The target is DNA topoisomerase IV from Flavobacteriia.

Target sequence: MKYAPLFLLLLFSLTSCYENTRDCTDFQVGTFIWEQESGGKLLKTEFTRTKDLQIERFENKVDTSRIEWINDCEWRVIPIDPKSNAESRAYLFKILTTSKDSYTFEFKQSGRDQIYKGTAVKQ

Starting minibinder sequence: NIDSFLYKIMYYIALQMAEQAIRRAEAEPTAENLEELRALLKMVQLILGDMEPAARENGGKVSPEDAENMRKLREMIERLREAVAASEAEQ

The two are predicted to dock like this:
Amino acid sequence: MKYAPLFLLLLFSLTSCYENTRDCTDFQVGTFIWEQESGGKLLKTEFTRTKDLQIERFENKVDTSRIEWINDCEWRVIPIDPKSNAESRAYLFKILTTSKDSYTFEFKQSGRDQIYKGTAVKQ
Amino acid sequence: NIDSFLYKIMYYIALQMAEQAIRRAEAEPTAENLEELRALLKMVQLILGDMEPAARENGGKVSPEDAENMRKLREMIERLREAVAASEAEQ
């Protein structure tokens, strides 16, 4: 009985962590729209993901990349046939929050520190 | 020219983030906002460093689109340097 208070503290900590990662699997595969305003221009990107590929449609052009899953919420986007050294960098994607039909995410270039954020709506 | 869509989208977002960081630091010159300015200056410099070699691969000729994009990056670098200097003076 002298360890009961410590055991209760451990249980409390575990329950708090559990709430933040559910539902990522609902957003691993499918078609998603990301709209972003930048400089008065609306940027609209369509992501279509399978288990192995991310297909991006932007301004009526299509780009395809390979996916490498890190865990349920994180994946790497790897260029298949890069045309330049700058385009050869992989991107790290991470789902931050989920809702019924959308998720927020961050991404960064591999080897660089700047993080970019967005929101994607499942179609 | 850079043809990757993620790279192009990143380019547009990076410029927007830099613009917003300048406005935040002007409104509230905190240490946190100054560190954001420094991080974005480094990031925009890295993007320019990516674009200059890619543009040169077209035989040294820079398309009007590439020239405009690099001009915007150089202009943003100067604005970020000025904002950093101003914010440092407030510290």
């Amino acid at each position: 009985m002298k360890y009961a208070p410590l055991f209760l503290l451990l249980l409390f900590s575990l329950t708090s962590c559990y709430e933040n990662t559910r539902d990522c699997t609902d957003f691993q595969v499918g078609t998603f729209i990301w709209e972003q305003e930048s400089g008065g221009k609306l940027l609209k990107t369509e992501f279509t993901r399978t288990k192995d590929l991310q297909i991006e449609r932007f301004e009526n052009k299509v780009d395809t990349s390979r996916i490498e899953w890190i865990n349920d919420c994180e994946w790497r986007v790897i260029p298949i046939d890069p045309k330049s050294n700058a385009e050869s960098r992989a991107y790290l994607f991470k789902i931050l929050t989920t809702s019924k039909d959308s998720y927020t995410f961050e991404f960064k270039q591999s080897g660089r520190d700047q993080i970019y954020k967005g929101t994607a709506v499942k179609q | 020219n850079i043809d990757s869509f993620l790279y192009k989208i990143m380019y547009y977002i990076a410029l927007q983030m830099a613009e917003q960081a300048i406005r935040r630091a002007e409104a509230e010159p905190t240490a946190e906002n100054l560190e954001e300015l420094r991080a974005l200056l480094k990031m925009v410099q890295l993007i320019l460093g990516d674009m200059e070699p890619a543009a040169r691969e077209n035989g040294g000729k820079v398309s009007p689109e590439d020239a405009e994009n690099m001009r915007k990056l150089r202009e943003m670098i100067e604005r970020l340097r000025e904002a950093v200097a101003a914010s440092e003076a407030e510290q």

All the structures and binding effects described here are computed predictions, not measurements.

## Mutant 1: positions 13, 42 and 46

Changing the binder's Ile13 to Met, Lys42 to Gln and Leu46 to Met leaves predicted binding about the same. In helix 1, Met13 keeps isoleucine's contacts with target Trp34 and Tyr116 and trades Gln36 for Phe107. In helix 2, Gln42 gives up a faint contact with target Asp113, while Met46 rests against target Arg112 as leucine does. The starting design remains the template, the best design so far and the base for the next edits.

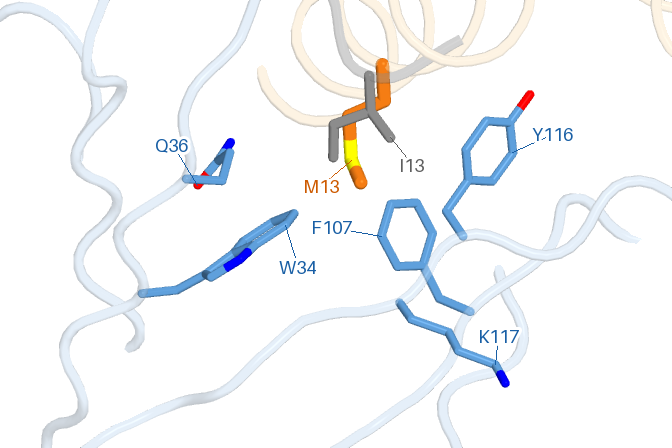
Ile13 to Met near target Trp34, Gln36, Phe107 and Tyr116, with the old side chain gray, the new one orange and target residues blue. Only one of the repeated predictions is pictured each time, with dashes for its possible hydrogen bonds; some don't hold up in repeat predictions, and the text doesn't count them.

## Mutant 2: position 10

With Met10 to Ser alone, computed binding goes down sharply. In the template, this helix 1 methionine lies against target Gln109 and Tyr116, whereas the mutant cannot be placed reliably on the target. Serine is probably too short and polar to cover that surface. Met10 stays.

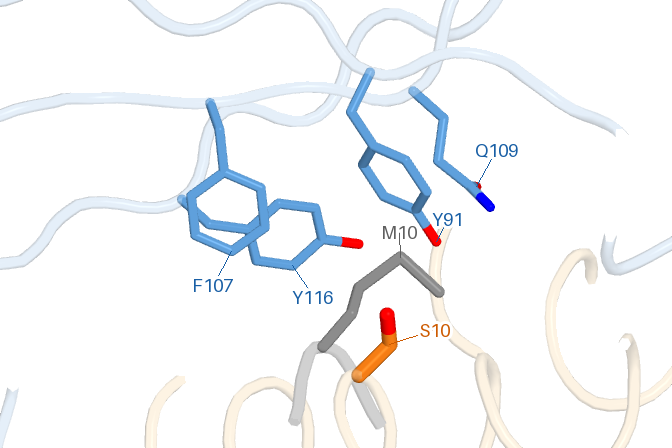
Met10 to Ser, overlaid on the template's pose, beside target Gln109 and Tyr116.

## Mutant 3: positions 5, 6 and 42

This mutant combines Phe5 to Leu, Leu6 to Val and Lys42 to Arg, and it scores far below the template. The original Phe5 meets target Glu56, Phe58, Lys61, Val62 and Asp63, and Leu6 meets target Glu56, Tyr91 and Phe93. Shrinking both may loosen the start of helix 1, but the mutant gives no dependable complex in which to check. The edits are dropped.

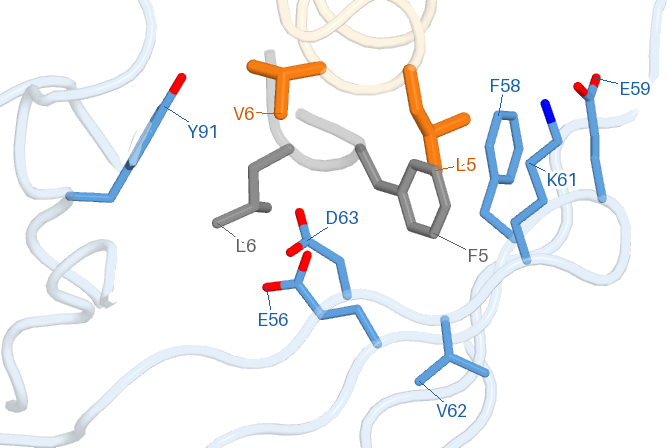
Phe5 to Leu and Leu6 to Val, overlaid on the template's pose, near target Glu56, Phe58, Asp63 and Tyr91.

## Mutant 4: positions 6, 17 and 40

After Leu6 to Ile, Met17 to Asn and Leu40 to Met, predicted affinity decreases. Ile6 keeps target Tyr91 and Phe93 and swaps Glu56 for Phe107, while its neighbor Phe5 loses packing along target Lys61 to Asp63. Asn17 lacks methionine's contact with target Tyr116, and position 40 only grazes target Gln114 either way. Losses at either end of helix 1 could be responsible, and the template is unchanged.

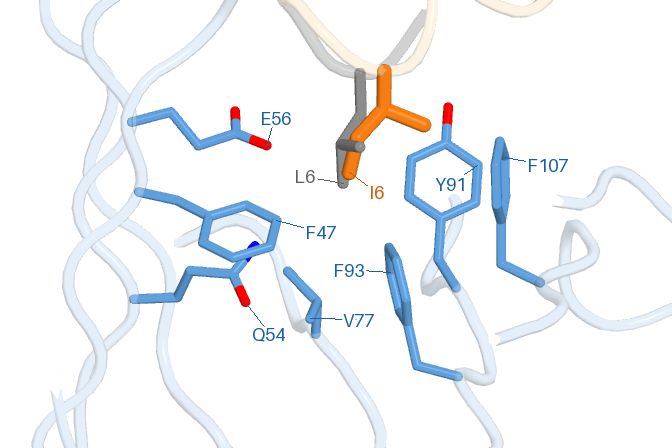
Leu6 to Ile among target Glu56, Tyr91, Phe93 and Phe107.

## Mutant 5: position 53

Pro53 to Glu makes predicted binding much stronger. The proline, in helix 2, has no lasting contact with the target. Glutamate lies against target Asn85 and hydrogen-bonds to it, and the binder's Glu57 gains a hydrogen bond to the backbone of that same asparagine. Replacing proline, which lacks the amide hydrogen a helix relies on, may also steady helix 2. This mutant becomes the template.

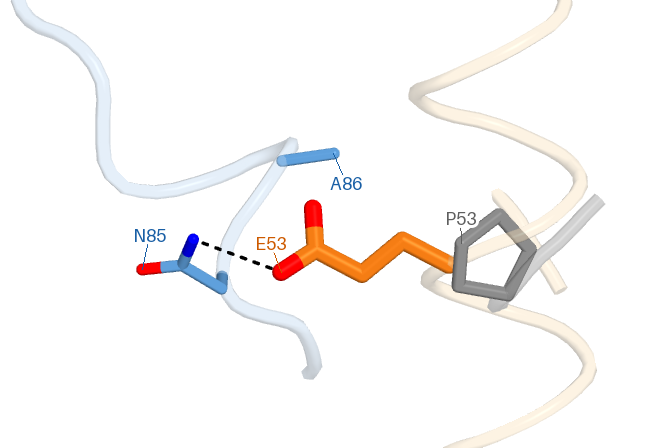
Pro53 to Glu beside target Asn85 and Ala86.

## Mutant 6: positions 5, 10 and 13

With Phe5 to Leu, Met10 to Leu and Ile13 to Arg, the modelled interface deteriorates badly, and no reliable bound arrangement emerges. All three original side chains face the target, with Ile13 against its Trp34, Gln36 and Tyr116. A charge may be costly in that largely aromatic patch, though either leucine could also be at fault. None is kept.

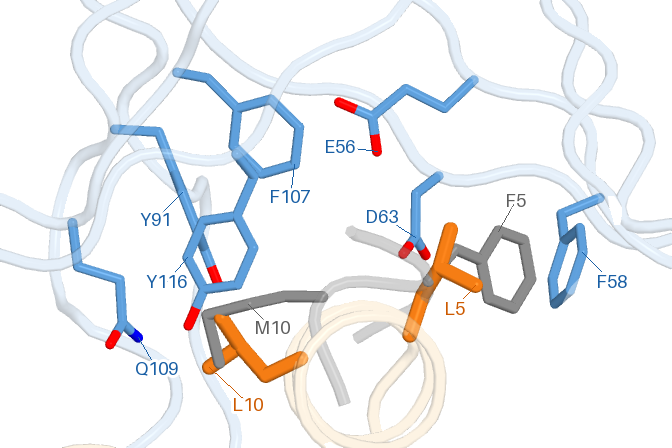
Phe5 to Leu and Met10 to Leu, overlaid on the template's pose, near target Phe58, Asp63, Gln109 and Tyr116.

## Mutant 7: positions 3, 4 and 46

Asp3 to Arg, Ser4 to Asn and Leu46 to Tyr together send computed binding far down. In the binder's opening loop, Asp3 forms a salt bridge with target Lys83, and arginine puts a like charge there instead. Asn4 loses serine's backbone hydrogen bond to target Glu87. Since Tyr46 still meets target Arg112, the loop edits look the likelier cause. The template stands.

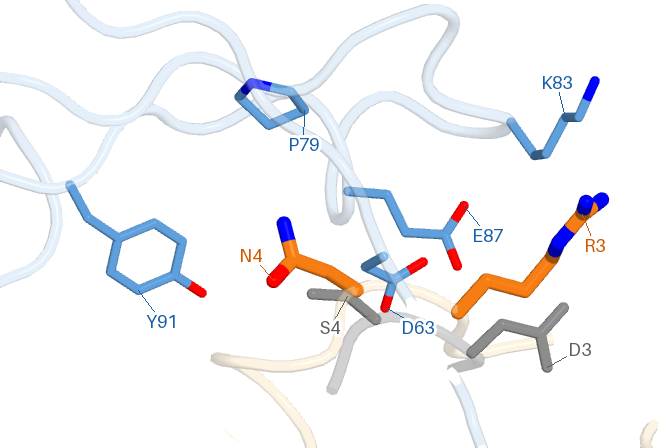
Asp3 to Arg and Ser4 to Asn near target Lys83 and Glu87.

## Mutant 8: position 53

When Glu53 is changed to Thr, predicted binding is weaker. Threonine loses both the hydrogen bond and the packing with target Asn85. Neither it nor proline engages the target steadily, which suggests that glutamate's reach matters beyond simply removing a proline. Glu53 is retained.

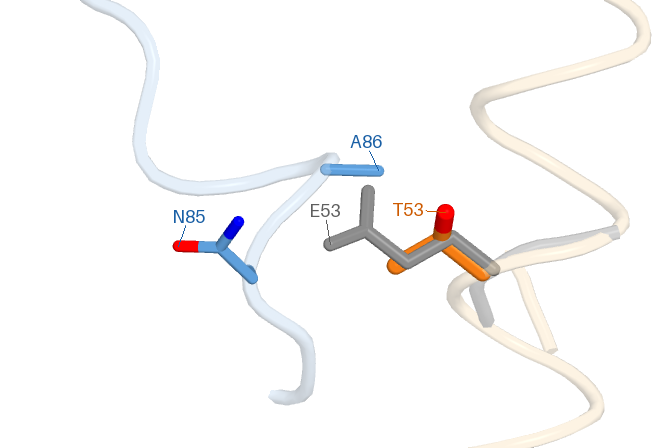
Glu53 to Thr beside target Asn85 and Ala86.

## Mutant 9: positions 5, 13 and 16

The edits are Phe5 to Asn, Ile13 to Met and Gln16 to Gly, and predicted affinity increases. Asn5 stays against target Phe58 and Asp63 and adds hydrogen bonds to the backbone of target Glu56 and Lys61, which a phenyl ring cannot make. Nearby, the binder's Asp3 gains a salt bridge and a backbone hydrogen bond with target Lys61, although it also nears the like charge of target Asp63.

Met13 adds target Leu43 to isoleucine's contacts, while Gly16 gives up hydrogen bonds to target Glu37 and Ser38. Asn5 is a plausible source of the gain, but it is never tested alone. All three edits enter the template.

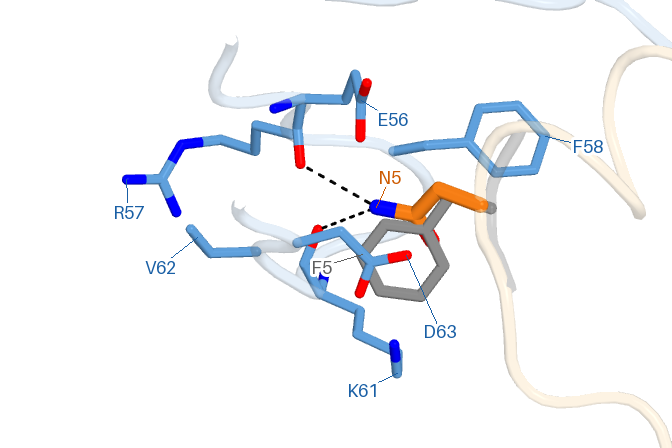
Phe5 to Asn among target Glu56, Phe58, Lys61 and Asp63.

## Mutant 10: positions 8, 10 and 13

Carrying Lys8 to Gly, Met10 to Ile and Met13 to Phe, this mutant scores below the template and is set aside. Ile10 adds contacts with target Tyr91 and Phe107, Phe13 adds target Ser38, and position 8 still just skims target Phe58. Elsewhere, the binder loses Asp3's salt bridge to target Lys61 and Tyr7's backbone hydrogen bond to target Tyr91. The new shapes may shift helix 1, or glycine may destabilize it.

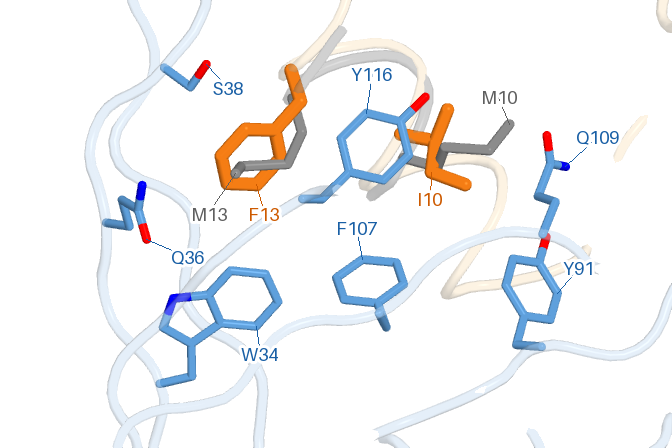
Met13 to Phe and Met10 to Ile near target Trp34, Tyr91, Phe107 and Tyr116.

## Mutant 11: position 7

Tyr7 to Phe leaves computed binding essentially unchanged. This helix 1 residue hydrogen-bonds to target Tyr91 through its backbone, so the bond survives removal of the side-chain hydroxyl. That group appears dispensable, but with no gain the template keeps Tyr7.

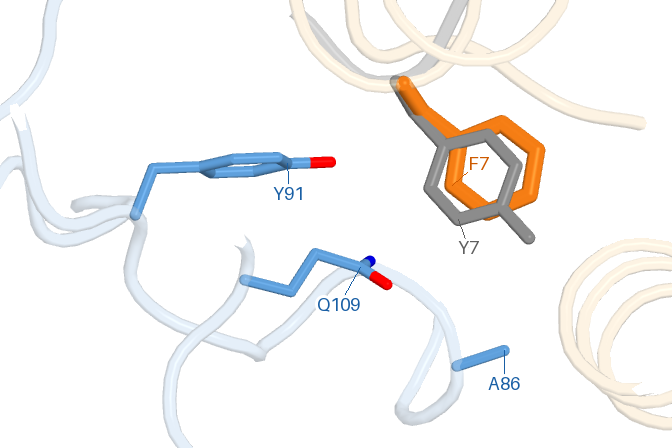
Tyr7 to Phe near target Ala86, Tyr91 and Gln109.

## Mutant 12: positions 6, 12 and 46

With Leu6 to Ala, Tyr12 to Gln and Leu46 to Trp, predicted binding is much weaker. Leu6 reaches target Glu56, Val77, Tyr91 and Phe93, of which alanine retains only Tyr91. Gln12 keeps target Ser38 and Leu43 but loses tyrosine's contacts with Lys41 and Phe58. Trp46 remains against target Arg112. Thinner packing along helix 1 is the likely problem, and the edits are discarded.

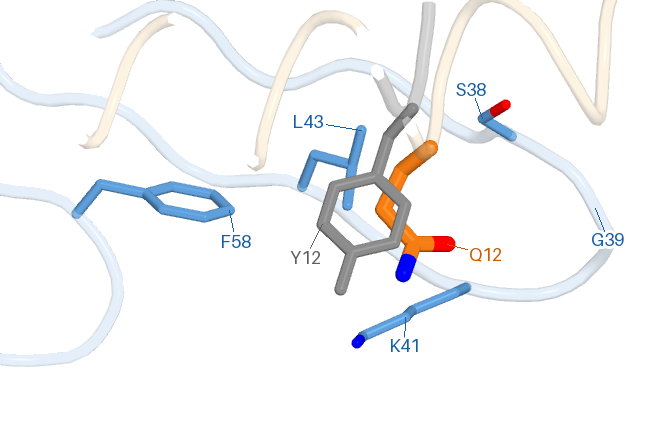
Tyr12 to Gln beside target Ser38, Lys41, Leu43 and Phe58.

## Mutant 13: positions 9, 46 and 57

Ile9 to Trp, Leu46 to Tyr and Glu57 to Asn come together, and the modelled interface deteriorates. Trp9 keeps isoleucine's partners, target Trp34, Thr45 and Phe58, and adds a hydrogen bond to Thr45. Tyr46 stays on target Arg112, but the shorter Asn57 loses the bond to the backbone of target Asn85. That loss or crowding by tryptophan could explain the result. The template holds.

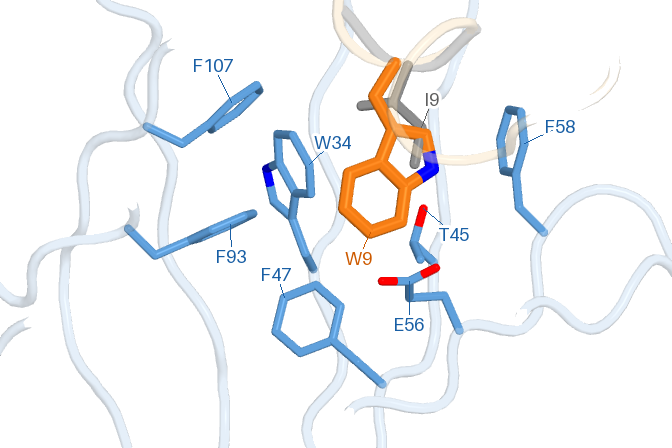
Ile9 to Trp among target Trp34, Thr45 and Phe58.

## Mutant 14: positions 43, 46 and 69

A mutant with Met43 to Gln, Leu46 to Phe and Asn69 to Asp scores level with the template and is not adopted. In helix 2, Gln43 keeps target Gln114 and exchanges contact with Arg112 for hydrogen bonds to target Gln109 and Tyr116. Those bonds may only repay the cost of taking an amide out of water. Phe46 still covers target Arg112, and position 69, in helix 3, stays out of the interface.

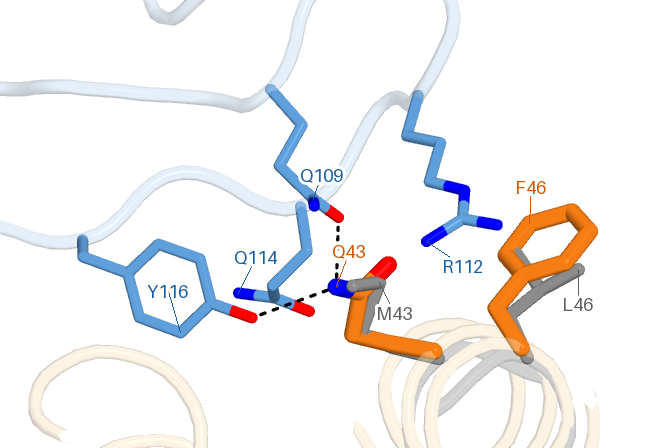
Met43 to Gln and Leu46 to Phe near target Gln109, Arg112, Gln114 and Tyr116.

## Mutant 15: positions 6, 14 and 40

After Leu6 to Ile, Ala14 to Ile and Leu40 to Arg, predicted affinity hardly moves. Ile6 loses target Val77 and Phe93. Meanwhile two marginal positions engage, with Ile14 settling against target Gln114 and Tyr116 and Arg40 hydrogen-bonding to that glutamine. Gains and losses may cancel, and the template stays as it is.

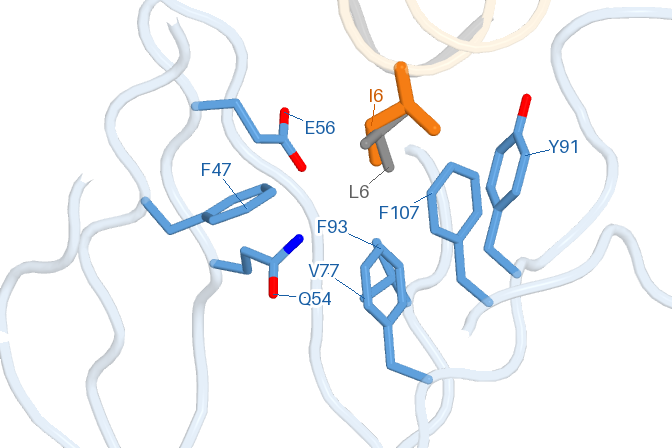
Leu6 to Ile near target Glu56, Val77, Tyr91 and Phe93.

## Mutant 16: position 17

Met17 to Gln makes no clear difference to computed binding. Glutamine preserves the contact with target Tyr116 and adds hydrogen bonds to target Gln114 and the backbone of Ile115. Water may satisfy these groups about as well, so the extra bonds need not bring a benefit. Met17 remains.

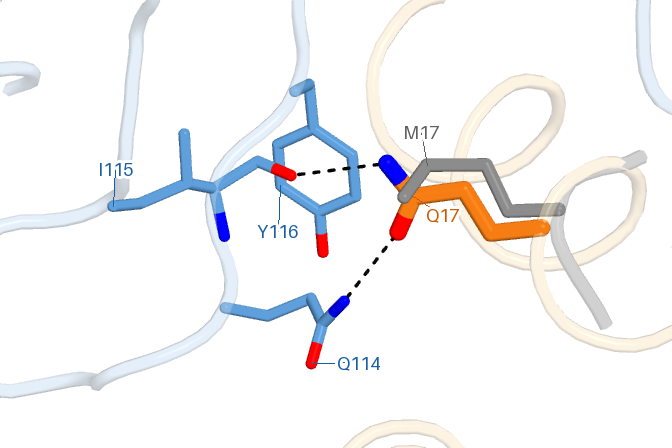
Met17 to Gln beside target Gln114, Ile115 and Tyr116.

## Mutant 17: position 8

With Lys8 to Tyr, predicted binding holds steady. Both side chains merely brush target Phe58, so this helix 1 position seems too peripheral for an aromatic ring to help. The template keeps lysine.

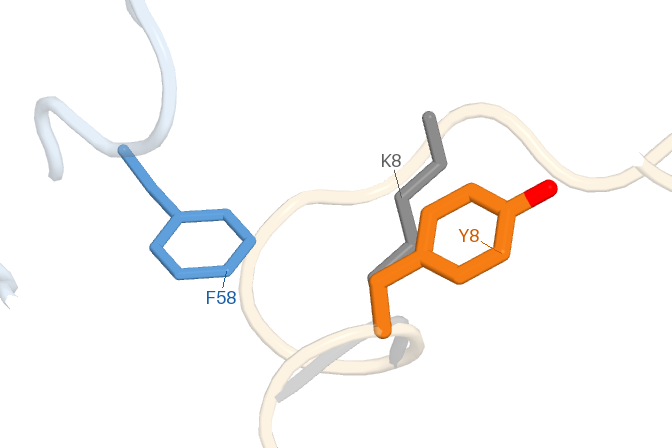
Lys8 to Tyr near target Phe58.

## Mutant 18: positions 5, 6 and 46

On combining Asn5 to Tyr, Leu6 to Lys and Leu46 to Glu, predicted affinity decreases steeply. Tyr5 hydrogen-bonds to target Glu56 but lacks asparagine's bonds to the target backbone. Lys6 forms a salt bridge with the same glutamate, yet loses target Val77 and brings a charge beside Tyr91 and Phe93. Glu46 touches target Arg112 without forming a salt bridge. Lost backbone bonds and a partly buried charge are plausible costs, and nothing carries forward.

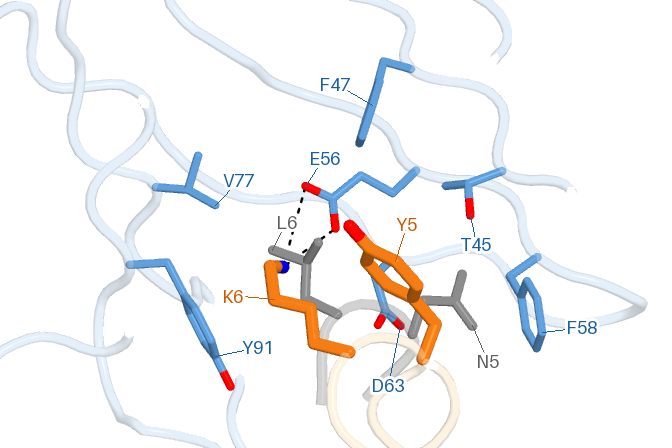
Asn5 to Tyr and Leu6 to Lys among target Glu56, Phe58, Val77 and Tyr91.

## Mutant 19: position 3

Asp3 to Asn scores about even with the template, which is retained. The backbone hydrogen bonds to target Lys61 and Glu87 persist. The salt bridges to target Lys61 and Lys83 disappear, but so does the like-charge pairing with target Asp63. A negative charge here apparently offers little net advantage.

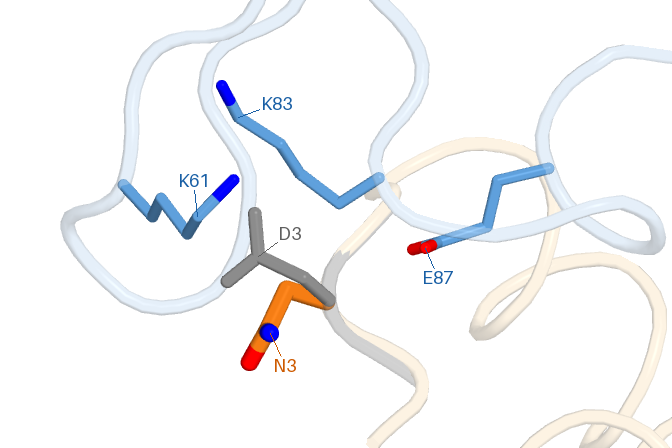
Asp3 to Asn near target Lys61, Lys83 and Glu87.

## What this target wants

The best design overall is mutant 9, which carries Phe5 to Asn, Ile13 to Met, Gln16 to Gly and Pro53 to Glu. Its interface is confidently modelled, and its predicted binding is much stronger than that of the starting design.

Final sequence: NIDSNLYKIMYYMALGMAEQAIRRAEAEPTAENLEELRALLKMVQLILGDMEEAARENGGKVSPEDAENMRKLREMIERLREAVAASEAEQ

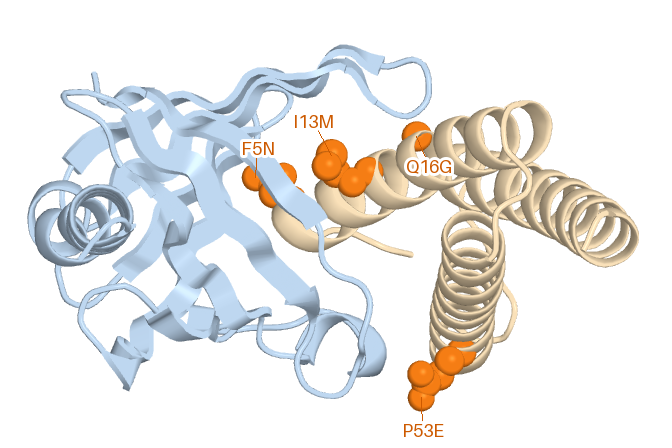
The final complex, with the target pale blue, the binder pale orange and side chains that differ from the start as orange spheres.

The predictions favor a largely hydrophobic face on helix 1, with Leu6, Ile9, Met10, Tyr12 and Met13 covering the target's strands around Trp34, Phe58, Tyr91, Phe93 and Tyr116. The clearest case is position 10, where long, nonpolar methionine is strongly preferred to serine. Position 13 accepts isoleucine or methionine. At position 5, a small amide that bonds to the target backbone appears to fit, though that evidence comes from combined edits.

On helix 2, they favor glutamate at 53, long and polar enough to bond to target Asn85, with the binder's Glu57 alongside. Binder Leu46 and Asp50 meet target Arg112, and methionine or phenylalanine seems acceptable at 46. The opening loop holds target Glu87 through its backbone and takes aspartate or asparagine at position 3.

The predictions disfavor serine at 10 and proline or threonine at 53. Less certainly, because the edits come in groups, they argue against positive charges at 3, 6 and 13 and against shrinking Leu6 or Tyr12. Extra hydrogen bonds from positions 17, 40 and 43 bring no clear predicted gain in the mutants tried.